Binding a DUF2187 domain with a nanobody

What does the binder have to cover? It faces a patch of the target built mostly from strands, with a short loop at one edge. Acidic side chains, basic side chains and a tryptophan lie close together there. The target is a DUF2187 domain-containing protein, and the binder is a nanobody of 119 residues, numbered sequentially along the chain. Every complex here is a computer model and every outcome a prediction drawn from it; nothing has been measured.

Target sequence: MKGWEINYNNNKVTVENRWFGERLYVNGELQDELIGVASRARLWGKLSTGEEIKVTLGGIFKIHCRIFIDQKLVSSD
Starting binder sequence: QVQLAETGGGLVQPGGARTLSCAASESISGFRFLGWYRQAPGKPRELVAEIQRSGAKNYGDSLKGRFTISRDNAANTVNLQMNNLAPEDTALYYCNAFGRRGNERLDYWGQGTQVTVSS

In silico complex, binder last:
Amino acid sequence: MKGWEINYNNNKVTVENRWFGERLYVNGELQDELIGVASRARLWGKLSTGEEIKVTLGGIFKIHCRIFIDQKLVSSD
Amino acid sequence: QVQLAETGGGLVQPGGARTLSCAASESISGFRFLGWYRQAPGKPRELVAEIQRSGAKNYGDSLKGRFTISRDNAANTVNLQMNNLAPEDTALYYCNAFGRRGNERLDYWGQGTQVTVSS
């Protein structure tokens, strides 16, 4: 299992990459989940203040996680 | 394609109350977020209230507990009770349904209903 976490505008945004899926949490509340095996994934959610979160996961040799809030890249690994 | 239709807007006196209703053309039980947003002239759209699939509710900070969101899965509606209305609540109010189908983002909006609080 691999994970990423950021704090943005007093929201804790957590992304998990598990064996059979990906999850997006905001302040511990599950926002989106993709079940299954994929080399690329997109997850969508919202901050407590209503801004849209988009997460992209993917990569050939290393899984990269990008987090966008209101279409602005706020975290990249 | 989901269609959302808002009703319940109109002119209201300060201190008054209104219930907005959003009727959906398809079942609302599967959406991850159901909510109400508003936009006053010259201002960005802001969250009023949302209810998640889990039942968790969030409200906009400026609303001070005056607004209550609820949903009725049998009637296929999302409702917003607004109390103690003030001129600053004057805005176009939009219903929103947000979720996922497979790998596709779903983000549906209604046309909006105007609430005008006399000053």
């Amino acid at each position: 299992m691999k994970g990423w976490e950021i704090n943005y505008n007093n929201n804790k945004v957590t992304v998990e990459n598990r064996w059979f899926g990906e999850r997006l949490y905001v302040n511990g509340e599950l926002q989106d989940e993709l079940i299954g095996v994929a080399s690329r994934a997109r997850l969508w959610g919202k901050l407590s203040t209503g801004e849209e979160i988009k997460v992209t996961l993917g990569g050939i040799f290393k899984i990269h996680c990008r987090i966008f809030i209101d279409q602005k890249l706020v975290s990249s690994d | 394609q989901v269609q959302l239709a808002e009703t319940g807007g109109g002119l209201v006196q300060p201190g008054g109350a209104r219930t907005l209703s959003c009727a959906a053309s398809e079942s609302i039980s599967g959406f991850r977020f159901l909510g109400w947003y508003r936009q006053a002239p010259g201002k960005p759209r802001e969250l009023v209230a949302e209810i998640q699939r889990s039942g968790a509710k969030n409200y906009g900070d400026s609303l001070k507990g005056r607004f209550t969101i609820s949903r009725d899965n049998a009637a296929n509606t999302v409702n917003l009770q607004m109390n103690n209305l003030a001129p600053e609540d004057t805005a176009l109010y939009y219903c929103n349904a947000f979720g996922r189908r497979g790998n596709e983002r779903l983000d549906y909006w209604g046309q909006g209903t105007q609430v005008t609080v006399s000053s």

On the target, the strands contribute Glu29 to Leu34, Arg42 to Lys46, Gly50 and Glu52, and the loop adds Ser48 and Thr49. How does the starting binder meet them? Its Arg32 (CDR1) and Arg100 (CDR3) form salt bridges with the target's Asp32, and its Arg105 (CDR3) forms one with Glu52. Binder Phe98 (CDR3) lies against Trp44, Lys46 and Glu52, while binder Tyr37 and Asn96 hydrogen-bond to Lys46. This design is the first baseline. Each step tests substitutions on the current baseline, which changes only when a variant is predicted to do better.

1. Q: With respect to the target, does the variant with F33L (CDR1) and R105L (CDR3) bind more tightly than the baseline?
A: No; predicted binding is far weaker, and the baseline stays. Phe33 packs against the target's Gln31, Gly45 and Lys46, and Arg105 pairs with Glu52 and covers Trp44. With both changed, the model finds no dependable placement for the binder. Leucine has no charge to offer Glu52, which probably hurts, though the two substitutions can't be separated.

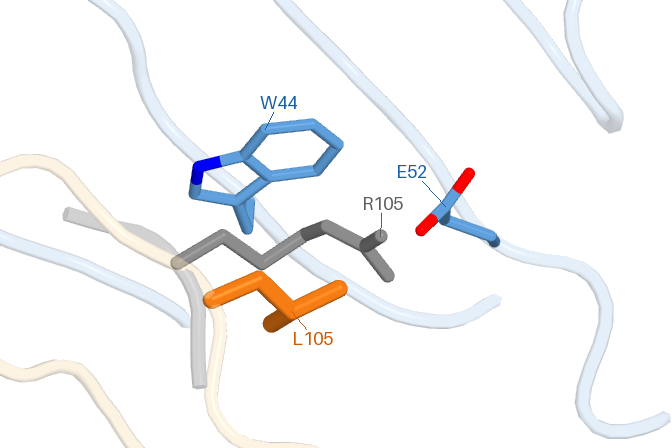
R105L beside the target's Trp44 and Glu52, with the old side chain in gray, the new one in orange and the target's residues in blue. Throughout, dashed lines are the polar contacts of just the one model drawn; the description keeps to bonds found in a majority of the models.

2. Q: Say what R32N (CDR1) and N58S (CDR2) do to the interaction with the target.
A: They are predicted to loosen it severely, so the baseline is kept. Arg32 makes a salt bridge with the target's Asp32 and touches Gln31; Asn58 rests on Ser48. The variant's modelled pose can't be trusted. Asparagine is neutral, so the loss of charge facing Asp32 is a plausible cause, but the pair is tested together.

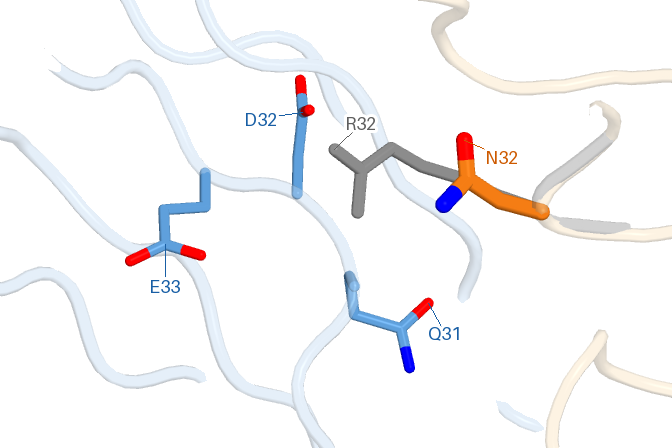
R32N laid onto the earlier design's pose, near the target's Gln31, Asp32 and Glu33.

3. Q: Does the variant with F33D (CDR1), F98D and R100L (both CDR3) gain or lose affinity compared with the baseline?
A: It loses a great deal of affinity, by prediction, and is dropped. Phe98 covers the target's Trp44, Lys46 and Glu52. Arg100 pairs with Asp32, also hydrogen-bonds to the backbone of Arg42, and touches Leu34 and Trp44. The changed binder has no reliable modelled position. Two new acids and one lost arginine probably suit the acidic parts of this patch poorly; which matters most is unknown.

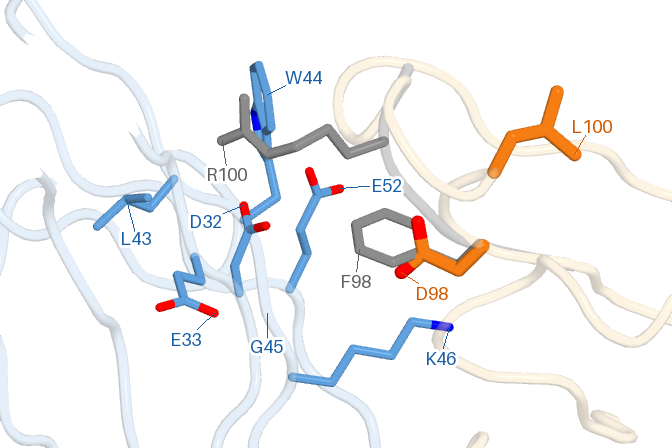
F98D and R100L laid onto the earlier design's pose, around the target's Asp32, Trp44, Lys46 and Glu52.

4. Q: With respect to the target, does the variant with F33N (CDR1) and N58S (CDR2) bind more tightly than the baseline?
A: Yes, it is predicted to bind more tightly, and both substitutions are carried forward. Phe33 touches the target's Gln31, Gly45 and Lys46, whereas Asn33 keeps only Lys46. Ser58 still rests on Ser48, as Asn58 does. So why the improvement? The contacts don't say, since they shrink rather than grow.

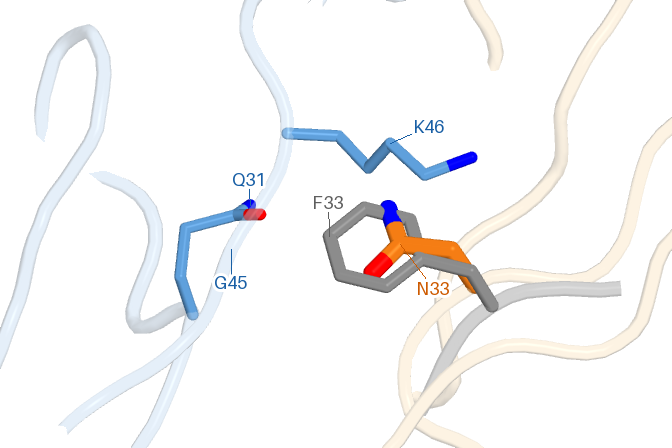
F33N near the target's Gln31, Gly45 and Lys46.

5. Q: Say what G30R (CDR1), A56V (CDR2) and R105K (CDR3) do to the interaction with the target.
A: They are predicted to tighten it, and all three join the baseline. Lys105 keeps the salt bridge with the target's Glu52 and the packing on Trp44, as expected when one positive side chain replaces another. Val56 stays against Glu29, as Ala56 does, and position 30 has no lasting contact either way. Binder Ser54 even loses a hydrogen bond to Glu29, so the contacts leave the gain unexplained.

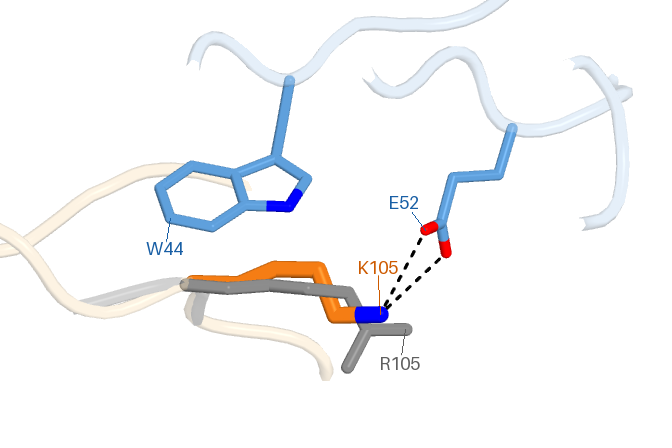
R105K beside the target's Trp44 and Glu52.

6. Q: Does the variant with R32L (CDR1), R100E and K105R (both CDR3) gain or lose affinity compared with the baseline?
A: It is predicted to lose affinity heavily, and the baseline stands. Arg32 and Arg100 both form salt bridges with the target's Asp32, and Lys105 forms one with Glu52. The model can't place the variant with any confidence. Leu32 is neutral and Glu100 is negative, so the likely trouble is that Asp32 loses both positive partners and faces an acid instead.

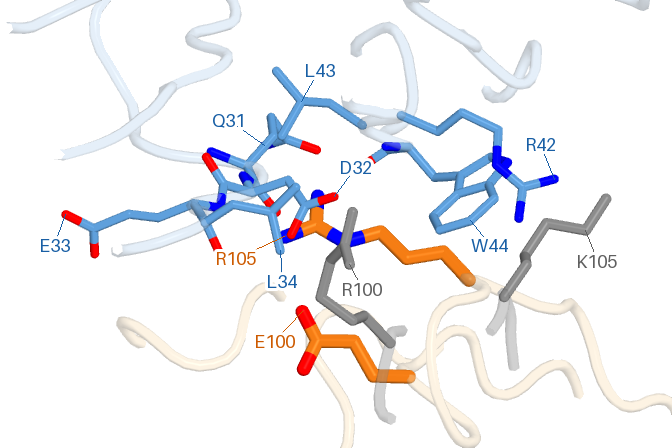
K105R and R100E laid onto the earlier design's pose, near the target's Asp32, Arg42 and Trp44.

7. Q: With respect to the target, does the variant with R32N (CDR1) and K105R (CDR3) bind more tightly than the baseline?
A: No; it is predicted to bind much more weakly, and neither substitution is kept. Arg105 has the same contacts as Lys105, on the target's Trp44 and Glu52. Asn32 gives up the salt bridge with Asp32 for a hydrogen bond to the backbone of Gln31, and binder Tyr37 no longer packs on Gly50. The lost charge at position 32 is the likelier cause, though neither change is tried alone.

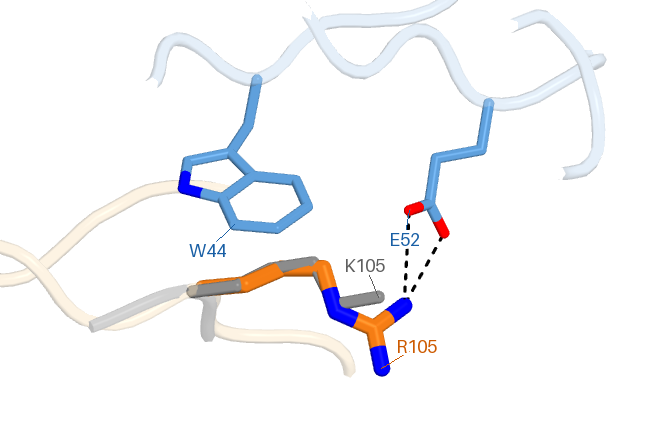
K105R beside the target's Trp44 and Glu52.

8. Q: Say what R32Q (CDR1), K57I and S58N (both CDR2) do to the interaction with the target.
A: They are predicted to loosen it greatly, so the baseline is unchanged. Gln32 still touches the target's Asp32 and hydrogen-bonds to the backbone of Gln31 and Trp44, but the salt bridge is gone. Asn58 rests on Ser48 as Ser58 does, and position 57 has no steady contact before or after. Neutral glutamine probably can't replace arginine's charge, even with its new hydrogen bonds.

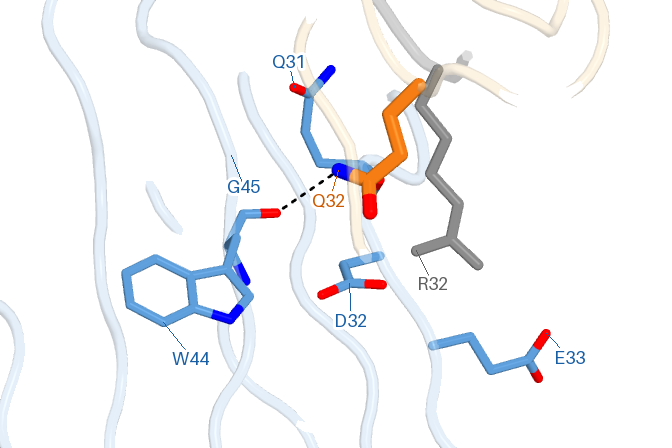
R32Q near the target's Gln31, Asp32 and Trp44.

9. Q: Does the variant with E50Q (CDR2), R100N and N103D (both CDR3) gain or lose affinity compared with the baseline?
A: It loses much of its predicted affinity, and the baseline remains. Asn100 keeps contact with the target's Trp44 but not the salt bridge with Asp32 or the hydrogen bond to the backbone of Arg42. Asp103 gains a salt bridge with Arg42, while position 50 has only slight contact throughout. The whole binder also shifts on the target. The new ion pair apparently doesn't make up for the one lost.

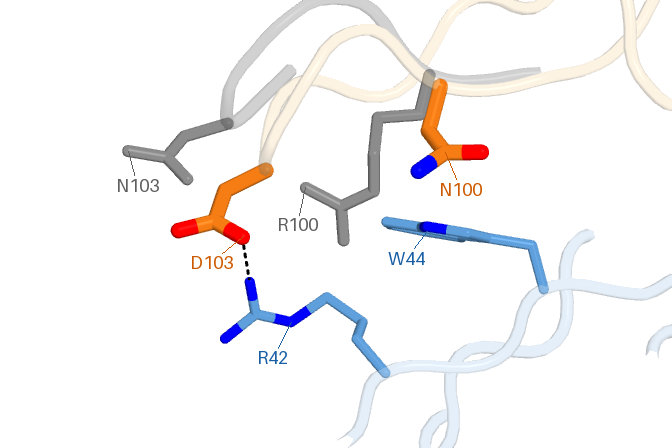
R100N and N103D near the target's Arg42 and Trp44, with the old binder laid onto the new pose.

10. Q: With respect to the target, does the variant with N103L and D107N (both CDR3) bind more tightly than the baseline?
A: No; predicted binding is far weaker, and both substitutions are set aside. Yet look at what appears: Leu103 makes a backbone hydrogen bond to the target's Trp44, and Asn107 hydrogen-bonds to Glu52, where Asp107 is a negative charge near another. Elsewhere, binder Tyr37 loses its hydrogen bond to the backbone of Gly50, and binder Leu47 loses its packing on Thr49 and Gly50. These mixed changes don't clearly explain so large a drop.

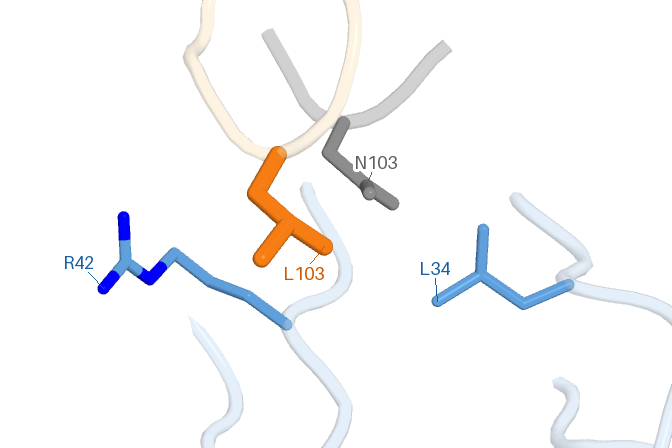
N103L near the target's Leu34 and Arg42.

11. Q: Say what S54A (CDR2), F98L and N103Q (both CDR3) do to the interaction with the target.
A: They are predicted to loosen it, clearly but not drastically, and the baseline is retained. Leu98 stays on the target's Gly45 and Lys46 but loses Trp44 and Glu52. Gln103 gains hydrogen bonds to the backbone of Arg40 and Arg42, while Ala54 gives up a slight contact with Glu29. Leucine is smaller than phenylalanine and has no aromatic ring, which may account for part of the loss.

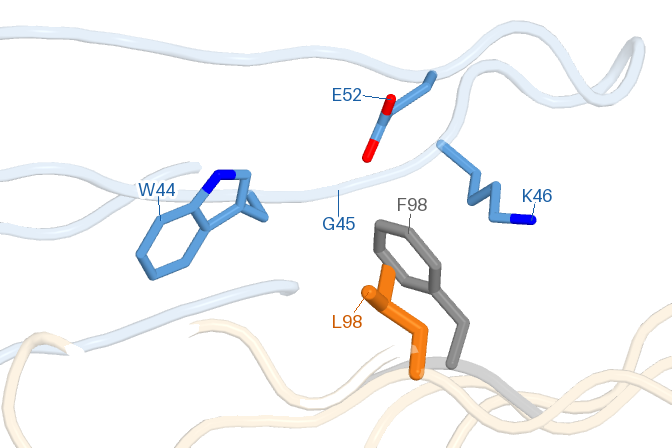
F98L near the target's Trp44, Gly45, Lys46 and Glu52.

12. Q: Does the variant with E50S (CDR2) and F98W (CDR3) gain or lose affinity compared with the baseline?
A: It is predicted to lose affinity by a wide margin, so nothing is carried forward. Trp98 still covers the target's Trp44, Gly45 and Lys46 and reaches Gln31, but it leaves Glu52. The binder shifts, and Arg32 loses its salt bridge with Asp32, while Tyr37 loses its hydrogen bonds to Lys46 and the backbone of Gly50. Tryptophan's extra bulk may disturb the fit, although E50S is present too.

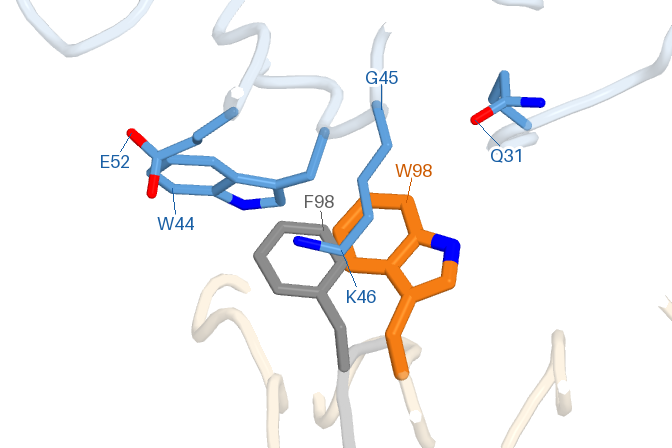
F98W near the target's Gln31, Trp44, Lys46 and Glu52.

13. Q: With respect to the target, does the variant with N33F (CDR1), R100G and N103G (both CDR3) bind more tightly than the baseline?
A: No; it is predicted to bind far less tightly, and the baseline holds. Phe33 is the starting residue, so this substitution reverses an earlier one. Gly100 has no side chain to pair with the target's Asp32 or reach Arg42, Leu34 and Trp44. The model offers no trustworthy pose. Losing the arginine is a likely contributor, but the three changes stay entangled.

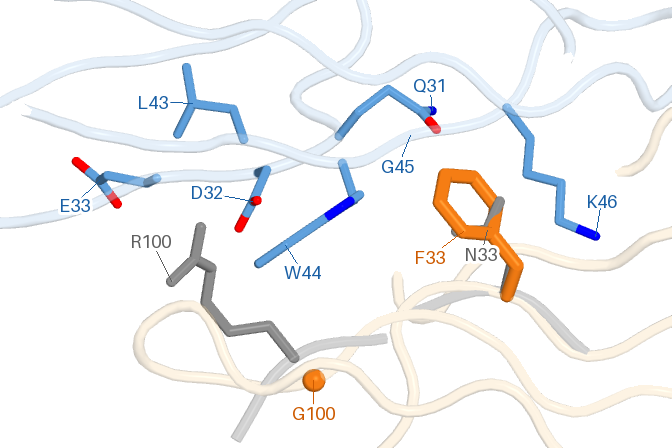
R100G and N33F laid onto the earlier design's pose, near the target's Gln31, Asp32, Trp44 and Lys46.

14. Q: Say what E50D (CDR2) and R101E (CDR3) do to the interaction with the target.
A: They are predicted to tighten it, and both enter the baseline. Glu50 only grazes the target's Lys46 and Leu47, and Asp50 has no steady contact at all. Position 101 has none before or after. E50D keeps the negative charge and R101E reverses a positive one, but nothing at the interface shows why the pair helps.

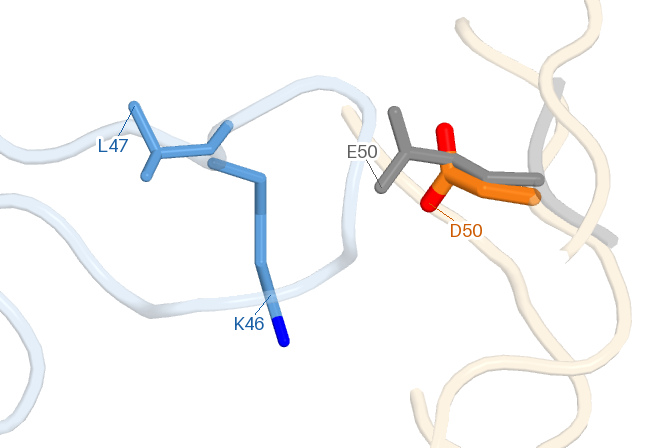
E50D near the target's Lys46 and Leu47.

15. Q: Does the variant with N33W (CDR1), R100L and K105W (both CDR3) gain or lose affinity compared with the baseline?
A: It loses affinity sharply, the prediction says, and is not adopted. Arg100 and Lys105 hold salt bridges with the target's Asp32 and Glu52, and Asn33 packs on Lys46. No convincing placement emerges for the variant. Two positive side chains become neutral opposite two acids, which probably matters, though Trp33 could contribute as well.

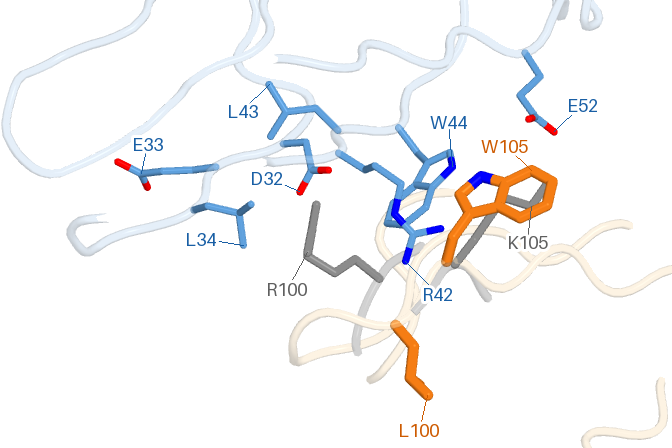
R100L and K105W laid onto the earlier design's pose, near the target's Asp32, Arg42, Trp44 and Glu52.

16. Q: With respect to the target, does the variant with N33L (CDR1) and F98R (CDR3) bind more tightly than the baseline?
A: No; predicted binding is much weaker, and the baseline is untouched. Arg98 forms a salt bridge with the target's Glu52 but loses the packing on Trp44, Gly45 and Lys46, and Leu33 has no steady contact. Binder Asp50 and Glu104 gain salt bridges with Lys46 and Arg42, while Tyr37 loses its hydrogen bonds to Lys46 and the backbone of Gly50. A positive charge near Lys46 probably suits this spot less than an aromatic ring.

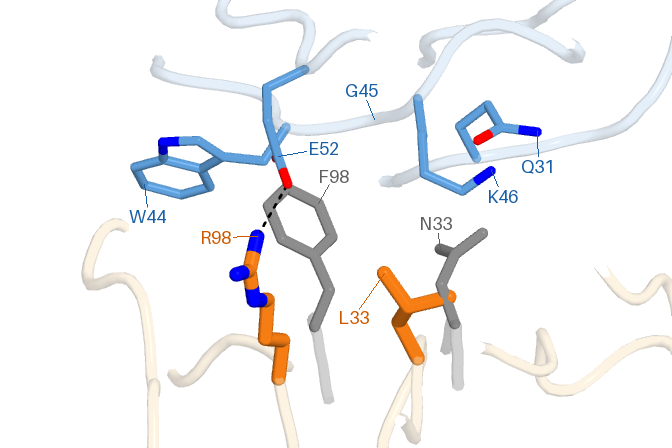
F98R and N33L near the target's Gln31, Trp44, Lys46 and Glu52.

17. Q: Say what R32S (CDR1), E104L and D107S (both CDR3) do to the interaction with the target.
A: They are predicted to loosen it badly, and the baseline stays as it is. Arg32 pairs with the target's Asp32 and hydrogen-bonds to the backbone of Gln31; Ser32 only brushes Gln31. Leu104 has the same faint contact with Trp44 as Glu104, and Ser107 removes a negative charge near Glu52. Serine is short and neutral, so the lost salt bridge is the likeliest reason.

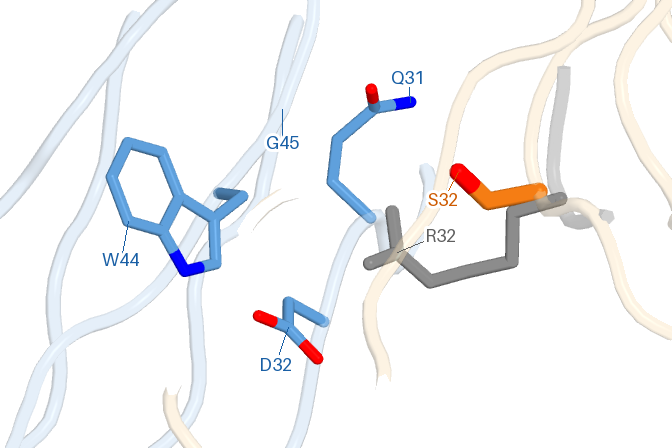
R32S near the target's Gln31, Asp32 and Trp44.

18. Q: Does the variant with S58R (CDR2) and E104V (CDR3) gain or lose affinity compared with the baseline?
A: Neither; predicted affinity is about the same, and the baseline isn't replaced. Arg58 still packs on the target's Ser48 and adds hydrogen bonds to the backbone of Lys46 and Leu47. Val104 touches Trp44 as lightly as Glu104 does. The contacts don't show why the added bonds bring no net gain.

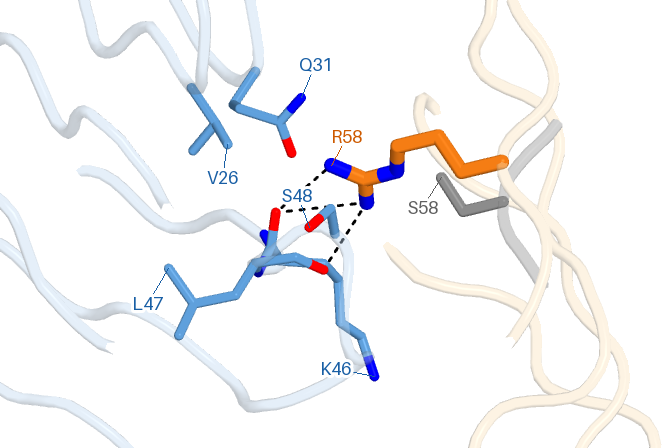
S58R near the target's Lys46, Leu47 and Ser48.

19. Q: With respect to the target, does the variant with F98M and R100K (both CDR3) bind more tightly than the baseline?
A: No; it is predicted to bind far more weakly, and the baseline is kept. Lys100 preserves the salt bridge with the target's Asp32 and the hydrogen bond to the backbone of Arg42, but loses Leu34. Met98 still covers Trp44, Gly45 and Lys46, but not Glu52. Methionine lacks phenylalanine's ring, one possible reason; the share owed to each substitution is unknown.

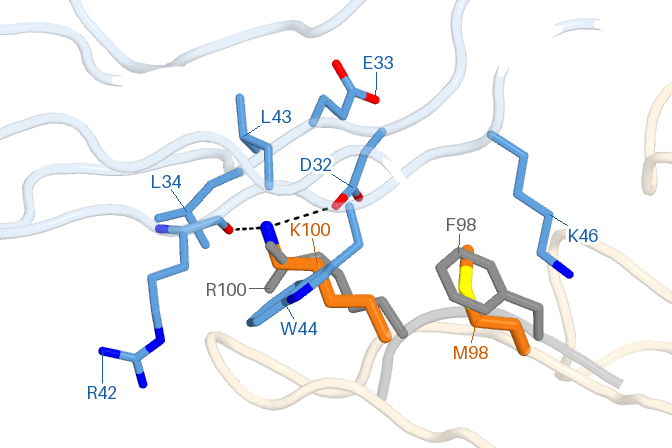
R100K and F98M near the target's Asp32, Leu34, Arg42, Trp44 and Lys46.

Which design comes out on top? It is the baseline that stands after step 19, carrying G30R, F33N, E50D, A56V, N58S, R101E and R105K. It is predicted to bind far more strongly than the starting design.

Best binder sequence: QVQLAETGGGLVQPGGARTLSCAASESISRFRNLGWYRQAPGKPRELVADIQRSGVKSYGDSLKGRFTISRDNAANTVNLQMNNLAPEDTALYYCNAFGREGNEKLDYWGQGTQVTVSS

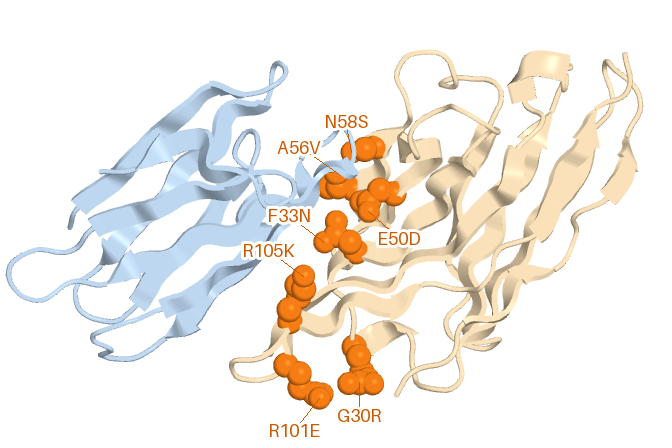
The whole final complex, with the target in pale blue, the binder in pale orange, and the side chains that differ from the start as orange spheres.

What does this target want from a binder? The predictions favor positive charge facing its acids. Arginine at binder positions 32 and 100 pairs with the target's Asp32, and every variant that replaces either one is predicted to be far weaker, though always with other substitutions present. At position 100, even lysine appears in a losing pair, so charge alone may not be enough. Position 105 pairs with Glu52 and accepts arginine or lysine; leucine and tryptophan appear there only in failing combinations.

Position 98 favors phenylalanine against Trp44, Lys46 and Glu52. Aspartate, leucine, tryptophan, arginine and methionine all appear in weaker variants, leucine in the mildest case. Binder Tyr37 and Asn96 add hydrogen bonds to Lys46 and are never varied.

Other positions call for more caution. Asparagine at 33 and serine at 58 arrive together in a better design, and position 58 also tolerates arginine in a variant that breaks even. Asp50 and Glu101 help as a pair, for reasons the contacts don't reveal. What should be avoided? Above all, neutral or acidic side chains opposite Asp32, loss of the positive charge near Glu52, and trading Phe98 for a new contact elsewhere. Several losing variants gain hydrogen bonds or salt bridges, so a new contact is no promise of a better predicted binder.